User: The target is a cupredoxin family copper-binding protein from Alphaproteobacteria.

Target sequence: MPASLPPQRHRAGRRAAPLLALLFILAGGPEARSADPVVVHIDNFTFGPDTITVAPGTAVTWINGDDIPHTVVAKDRLFRSKALDTEDRYTFVFTQPGKYPYFCSLHPHMTGTVVVTGPAG

Starting binder: QEEYTPNEAYAYGIEVLQNRGGLSRESVLRMLEEMRKTIKYDIENGEEFDEEELEEFLEVIEELIEREENQ

Co-folded model of the target and the binder:
Amino acid sequence: MPASLPPQRHRAGRRAAPLLALLFILAGGPEARSADPVVVHIDNFTFGPDTITVAPGTAVTWINGDDIPHTVVAKDRLFRSKALDTEDRYTFVFTQPGKYPYFCSLHPHMTGTVVVTGPAG
Amino acid sequence: QEEYTPNEAYAYGIEVLQNRGGLSRESVLRMLEEMRKTIKYDIENGEEFDEEELEEFLEVIEELIEREENQ
Repeated sequence: MPASLPPQRHRAGRRAAPLLALLFILAGGPEARSADPVVVHIDNFTFGPDTITVAPGTAVTWINGDDIPHTVVAKDRLFRSKALDTEDRYTFVFTQPGKYPYFCSLHPHMTGTVVVTGPAG
Repeated sequence: QEEYTPNEAYAYGIEVLQNRGGLSRESVLRMLEEMRKTIKYDIENGEEFDEEELEEFLEVIEELIEREENQ
């Protein structure tokens, strides 16, 4: 059992010189920036930002910061959350270019839009 | 693909509150009261709503409020 050790092969640490390390990575270099999630905050009966533009394949997450419940419902029926209480969240991945208006069914005048631009996969 | 009409948007909200969805009784009651006010406003301002259907929604909302208050 070689609990020899964890690898601390670097203690050196001081240097991040790594930028050059770019070179031998072929392996994950470009993919290191996998898509970051895009977040829409629900606060004061408002989706913020109320309009966002994303590329196809982007996951969008709504997080309810209000102390009352809300929902996220696509006007074209493509997605529909259950009730989101405080701190609940809902995620949908957009794959096709287009314009996707949505609303809160508990307060239907509360609206937003996701715009997806770029070539479809 | 058919979009939600304005009346169908309210219908789903009422369905959510009927089923409670894990919400407390007080939250459901507060949201029912807010929906009652908003639907009454839309009936009076008449934009693109079917007013007869909105009046039916009000009847459901009043019944749900009574049930929540009697628990």

All structures and changes in binding here are predictions, not measurements.

What's the effect on binding of phenylalanine in place of the binder's Leu23?

Reply: Strongly negative, as predicted. This loop leucine rests against the target's Pro69, Ala83 and Asp85. The variant has no reliable pose, perhaps because a rigid ring fits poorly there.

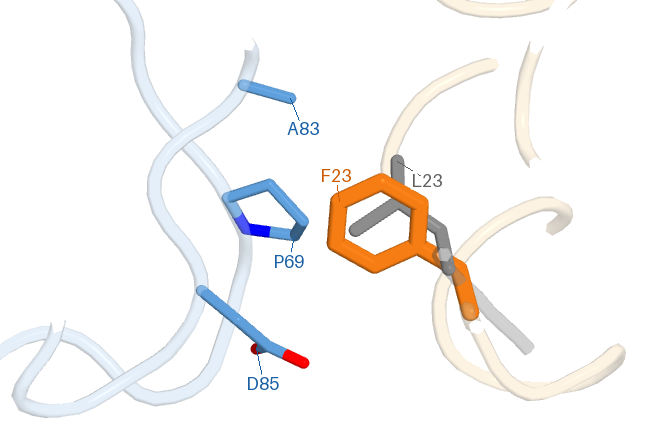
Phenylalanine (orange) replaces Leu23 (gray) beside target Pro69, Ala83 and Asp85 (blue). Each close-up shows one of several predicted models, with close polar atoms joined by dashes; the text counts only contacts that most of the models share.

User: Is methionine in place of Leu23 likely to hurt?

Reply: Yes, it likely does. Methionine keeps the target's Pro69 and Ala83 but loses Asp85, suggesting a less complete fit in this design.

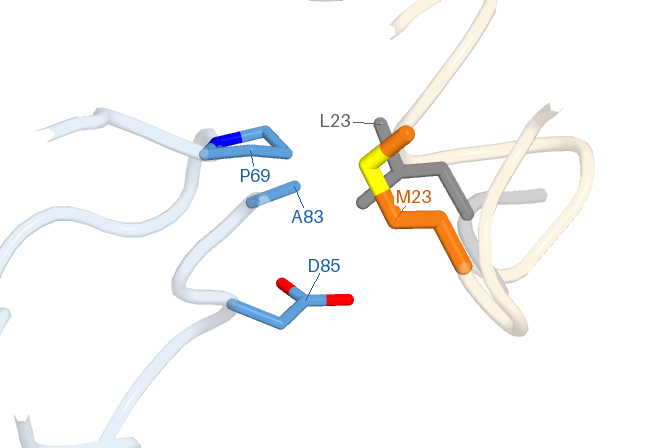
Methionine replaces Leu23 near target Pro69, Ala83 and Asp85.

User: How does asparagine in place of Glu8 affect the bound state?

Reply: It is predicted to be destabilised. Glu8, in the first helix, forms a salt bridge with the target's Arg77. The shorter, uncharged asparagine makes no lasting contact.

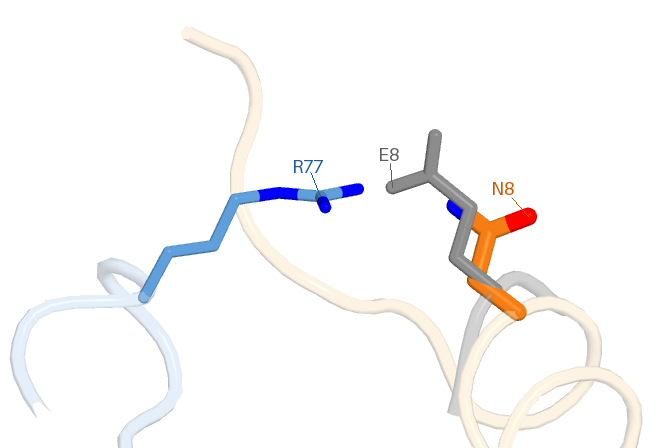
Asparagine replaces Glu8 near target Arg77.

User: Are aspartate in place of Glu2, lysine in place of Glu3 and aspartate in place of Tyr10 deleterious together?

Reply: Yes, severely in the prediction, with no dependable pose. The original residues touch the target's Arg77, Lys75 and Asp76, and Pro108, respectively. Losing the ring against proline may matter, but no mutation is isolated.

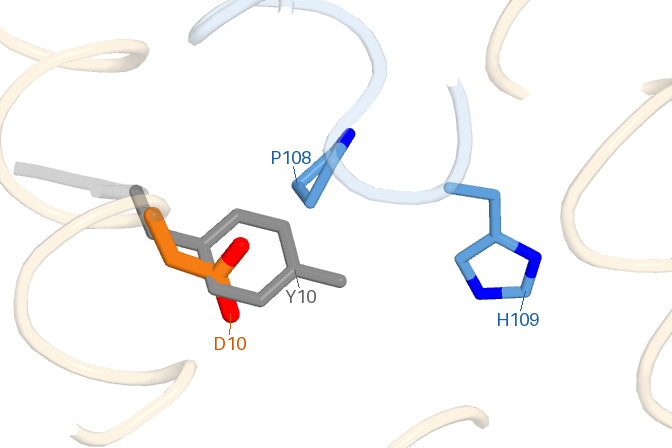
Aspartate replaces Tyr10 near target Pro108 and His109.

User: What's the effect of arginine in place of Glu2, serine in place of Glu34 and phenylalanine in place of Met35?

Reply: Positive, as modelled, and this becomes the working design. In the second helix, Ser34 gains a hydrogen bond to the target's His107, and Phe35 packs against its Leu106, which methionine only grazed. Arg2 retains the backbone hydrogen bond to target Arg77, and binder Ser27 now bonds to target Asp85. The mutations share the credit.

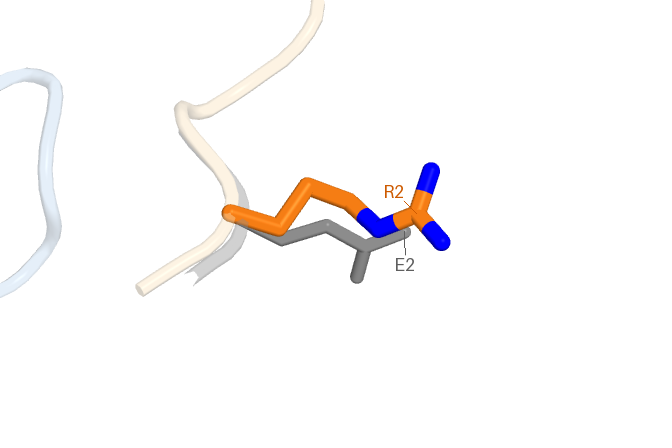
Arginine replaces Glu2, with no target residue close enough to draw.

User: Are aspartate in place of Glu3, glutamine in place of Glu8 and methionine in place of Arg30 likely to hurt?

Reply: Yes, weaker binding is expected. Asp3 loses the target's Asp76, and Gln8 reduces the Arg77 salt bridge to a hydrogen bond. Met30 still touches target Asp67 and Ile68 but lacks arginine's salt bridge and hydrogen bond to Asp67. The lost charge pairs plausibly contribute.

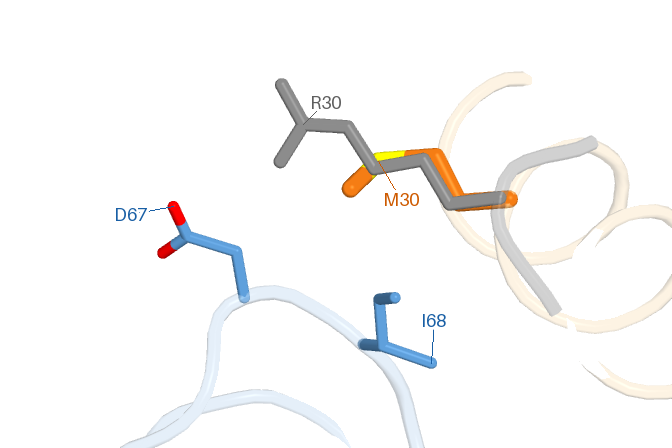
Methionine replaces Arg30 near target Asp67 and Ile68.

User: How does the bound state fare with glutamate in place of Gln1, arginine in place of Glu8 and asparagine in place of Tyr10?

Reply: It is predicted to be greatly destabilised, with no trustworthy pose. Gln1 lay against the target's Asp76 and Arg77. Arg8 may repel Arg77, and Asn10 has no ring to offer target Pro108.

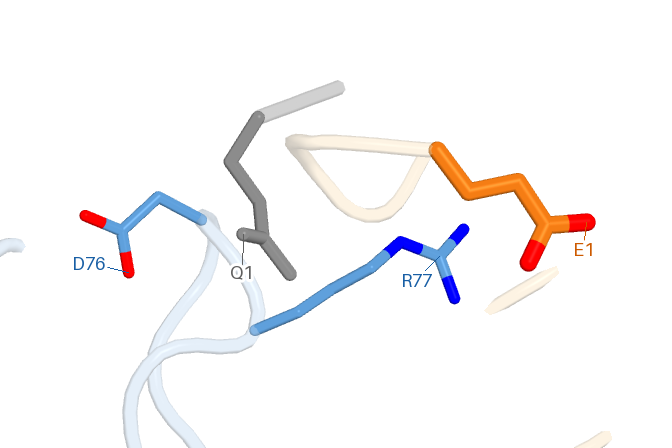
Glutamate replaces Gln1, overlaid on the earlier pose near target Asp76 and Arg77.

User: Is methionine in place of Leu23 deleterious in the current working design?

Reply: No, here it is predicted to be advantageous, and it is kept. Leucine now touches only the target's Pro69 and Asp85, while methionine also reaches Ala83. The same mutation hurt earlier, so its value seems to depend on the surrounding residues.

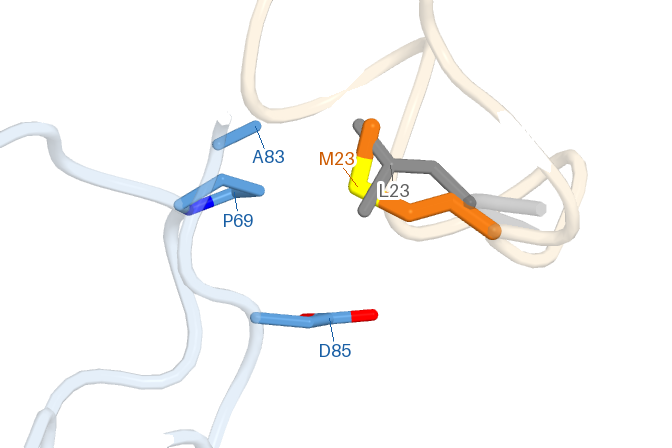
Methionine replaces Leu23 beside target Pro69, Ala83 and Asp85.

User: What's the effect of aspartate in place of Gln1, alanine in place of Gly13 and glutamine in place of Met31?

Reply: Strongly negative in the model, which finds no convincing pose. Gln1 touched the target's Asp76, Gly13 skimmed its Ser105 and Leu106, and Met31 packed against its Pro69 and Leu106. Repulsion, crowding or lost hydrophobic packing could each be responsible.

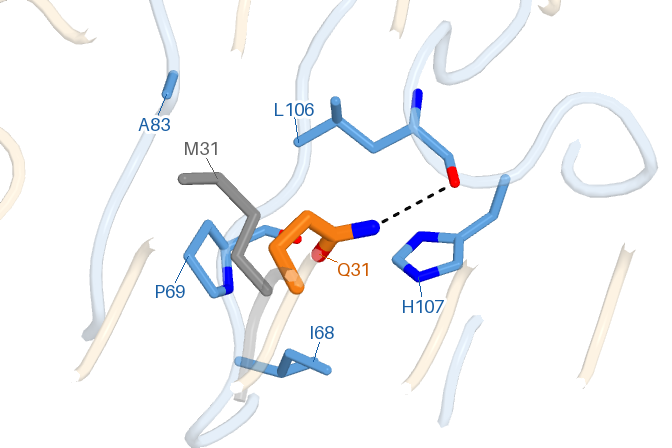
Glutamine replaces Met31 near target Ile68, Pro69, Ala83, Leu106 and His107.

User: Is alanine in place of Arg20 likely to hurt?

Reply: No, it is expected to help, and it joins the working design. Neither residue at this loop position holds a target contact, so contacts don't explain the gain.

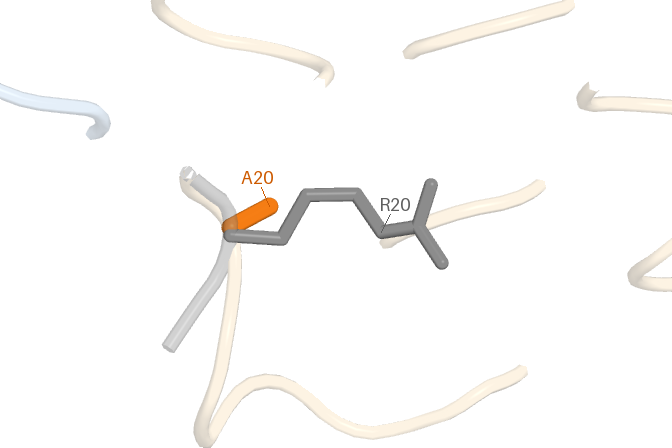
Alanine replaces Arg20, with no target residue close enough to draw.

User: What happens to the bound state with tryptophan in place of both Tyr4 and Glu15, and tyrosine in place of Met31?

Reply: It is heavily destabilised in the prediction, leaving no credible pose. Tyr4 nestles among the target's Val73, Lys75, Arg77 and Phe103 and hydrogen-bonds to its Arg80, which Glu15 only brushes. Larger side chains may not fit there, or where Met31 meets target Pro69 and Leu106.

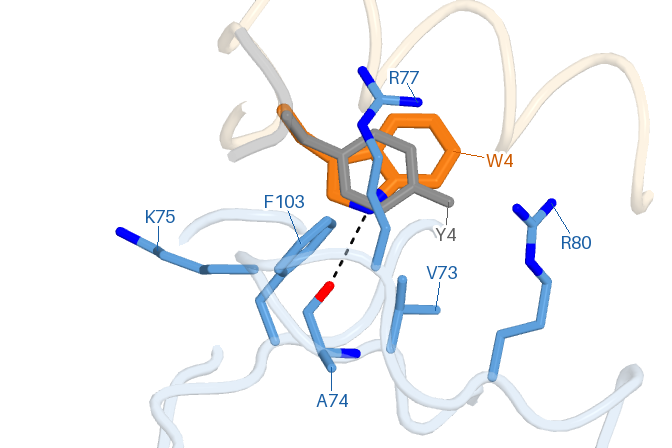
Tryptophan replaces Tyr4 near target Val73, Ala74, Lys75, Arg77, Arg80 and Phe103.

User: Are leucine in place of Met23, methionine in place of Phe35 and tyrosine in place of Phe49 deleterious?

Reply: Yes, they are predicted to be. Position 23 still touches the target's Pro69 and Asp85, position 35 still meets its Leu106, and Tyr49 just grazes its His109. Two earlier mutations are undone, but the contacts don't explain the loss.

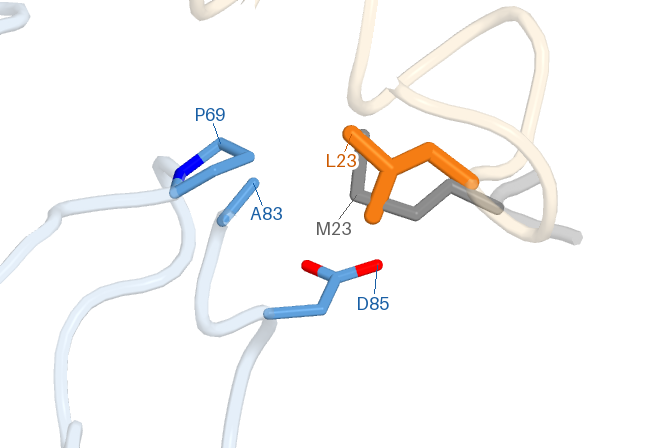
Leucine replaces Met23 near target Pro69, Ala83 and Asp85.

User: What's the effect of aspartate in place of Glu8?

Reply: Negative, as computed. The salt bridge to the target's Arg77 survives, so charge alone seems insufficient. Glutamate's extra length may allow better geometry.

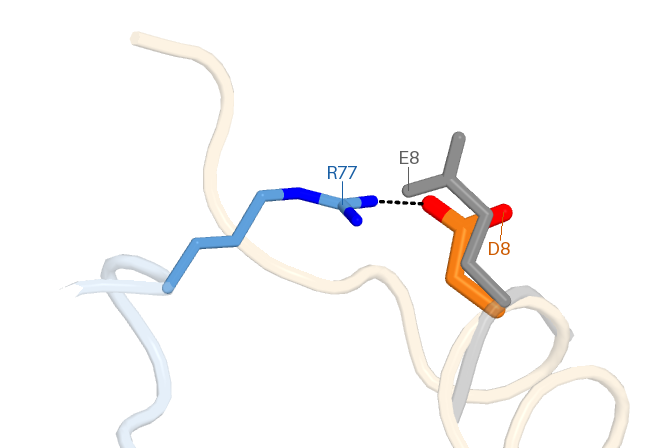
Aspartate replaces Glu8 near target Arg77.

User: Are proline in place of Glu3, phenylalanine in place of Tyr4 and glutamate in place of Lys40 likely to hurt?

Reply: Yes, they likely do. Pro3 still touches the target's Lys75, and position 40 makes no steady contact either way. Phe4 keeps its packing but loses the hydrogen bond to target Arg80, a plausible though not isolated cause.

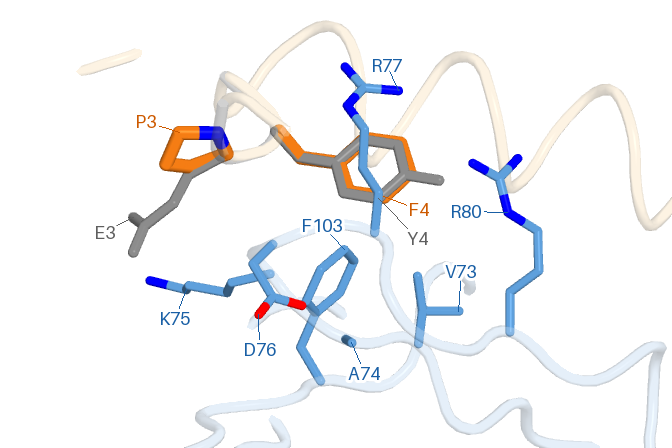
Phenylalanine replaces Tyr4 and proline replaces Glu3 near target Val73, Lys75, Arg77, Arg80 and Phe103.

User: How do isoleucine in place of Leu17, methionine in place of Leu32 and aspartate in place of Thr38 affect the bound state?

Reply: It is predicted to be stabilised, and all three are carried forward. Ile17 keeps the contact with the target's Leu106, Met32 stays off the interface, and Asp38 packs against target His107, which threonine hardly reached. Binder Ala9, Arg30 and Ser34 also gain packing on target Pro108, Ile68 and Phe45, respectively, though those contacts appeared in a weaker variant too.

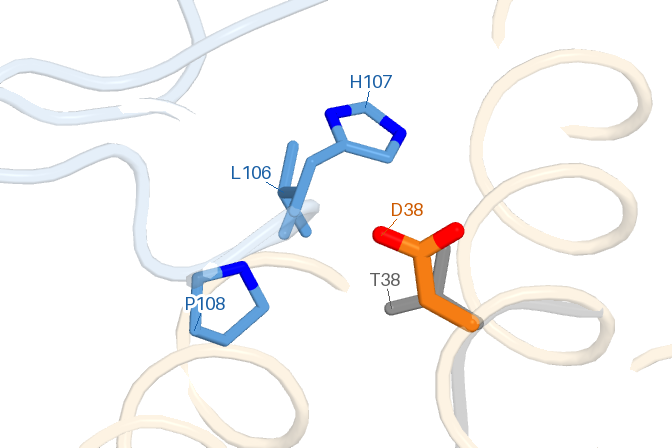
Aspartate replaces Thr38 near target Leu106, His107 and Pro108.

User: Is leucine in place of Asp42 deleterious?

Reply: Yes, by prediction. Leucine still touches the target's His109 but cannot hydrogen-bond to it, suggesting that a polar partner suits this histidine. Binder Val16 and Ser34 also lose their packing on target Leu106 and Phe45.

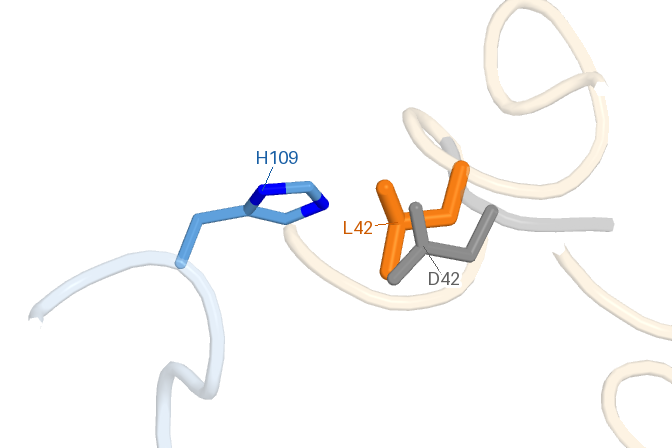
Leucine replaces Asp42 near target His109.

User: Which design is best overall?

Reply: The working design with Arg2, Ile17, Ala20, Met23, Met32, Ser34, Phe35 and Asp38. It is predicted to bind far better than the start, with a confidently modelled interface.

Its sequence is: QREYTPNEAYAYGIEVIQNAGGMSRESVLRMMESFRKDIKYDIENGEEFDEEELEEFLEVIEELIEREENQ

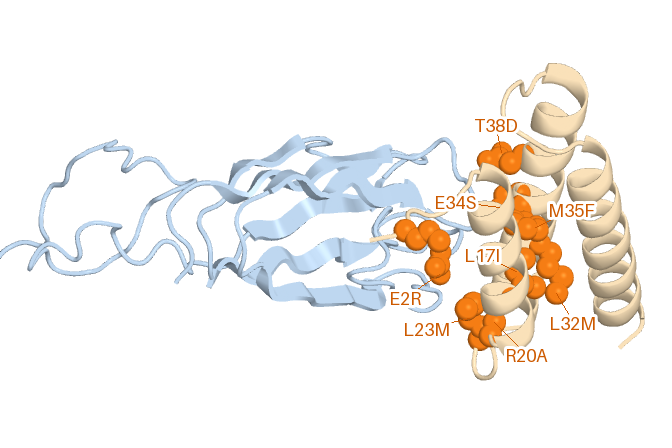
The final complex shows the target in pale blue, the binder in pale orange and the changed side chains as orange spheres.

User: What does this target want from a binder?

Reply: The predictions favor a hydrophobic centre with polar partners around it. Binder Val16, Ile17, Met31 and Phe35 cover the target's Leu106. Tyr10 lies against target Pro108, and Tyr12 against target Val73, Arg80 and Ser105. Position 23 suits leucine or methionine beside target Pro69, depending on context.

Around these, the predictions favor Glu8 for the target's Arg77 and Asp42 for its His109, both supported by single mutations. Combined variants suggest Tyr4 for target Arg80, Arg30 for target Asp67, and Ser34 and Asp38 for target His107.

They disfavor phenylalanine at binder position 23, shortening or neutralising Glu8, and leucine at 42. Less certainly, they argue against replacing Tyr4, making position 10 small and polar, or putting glutamine or tyrosine at 31.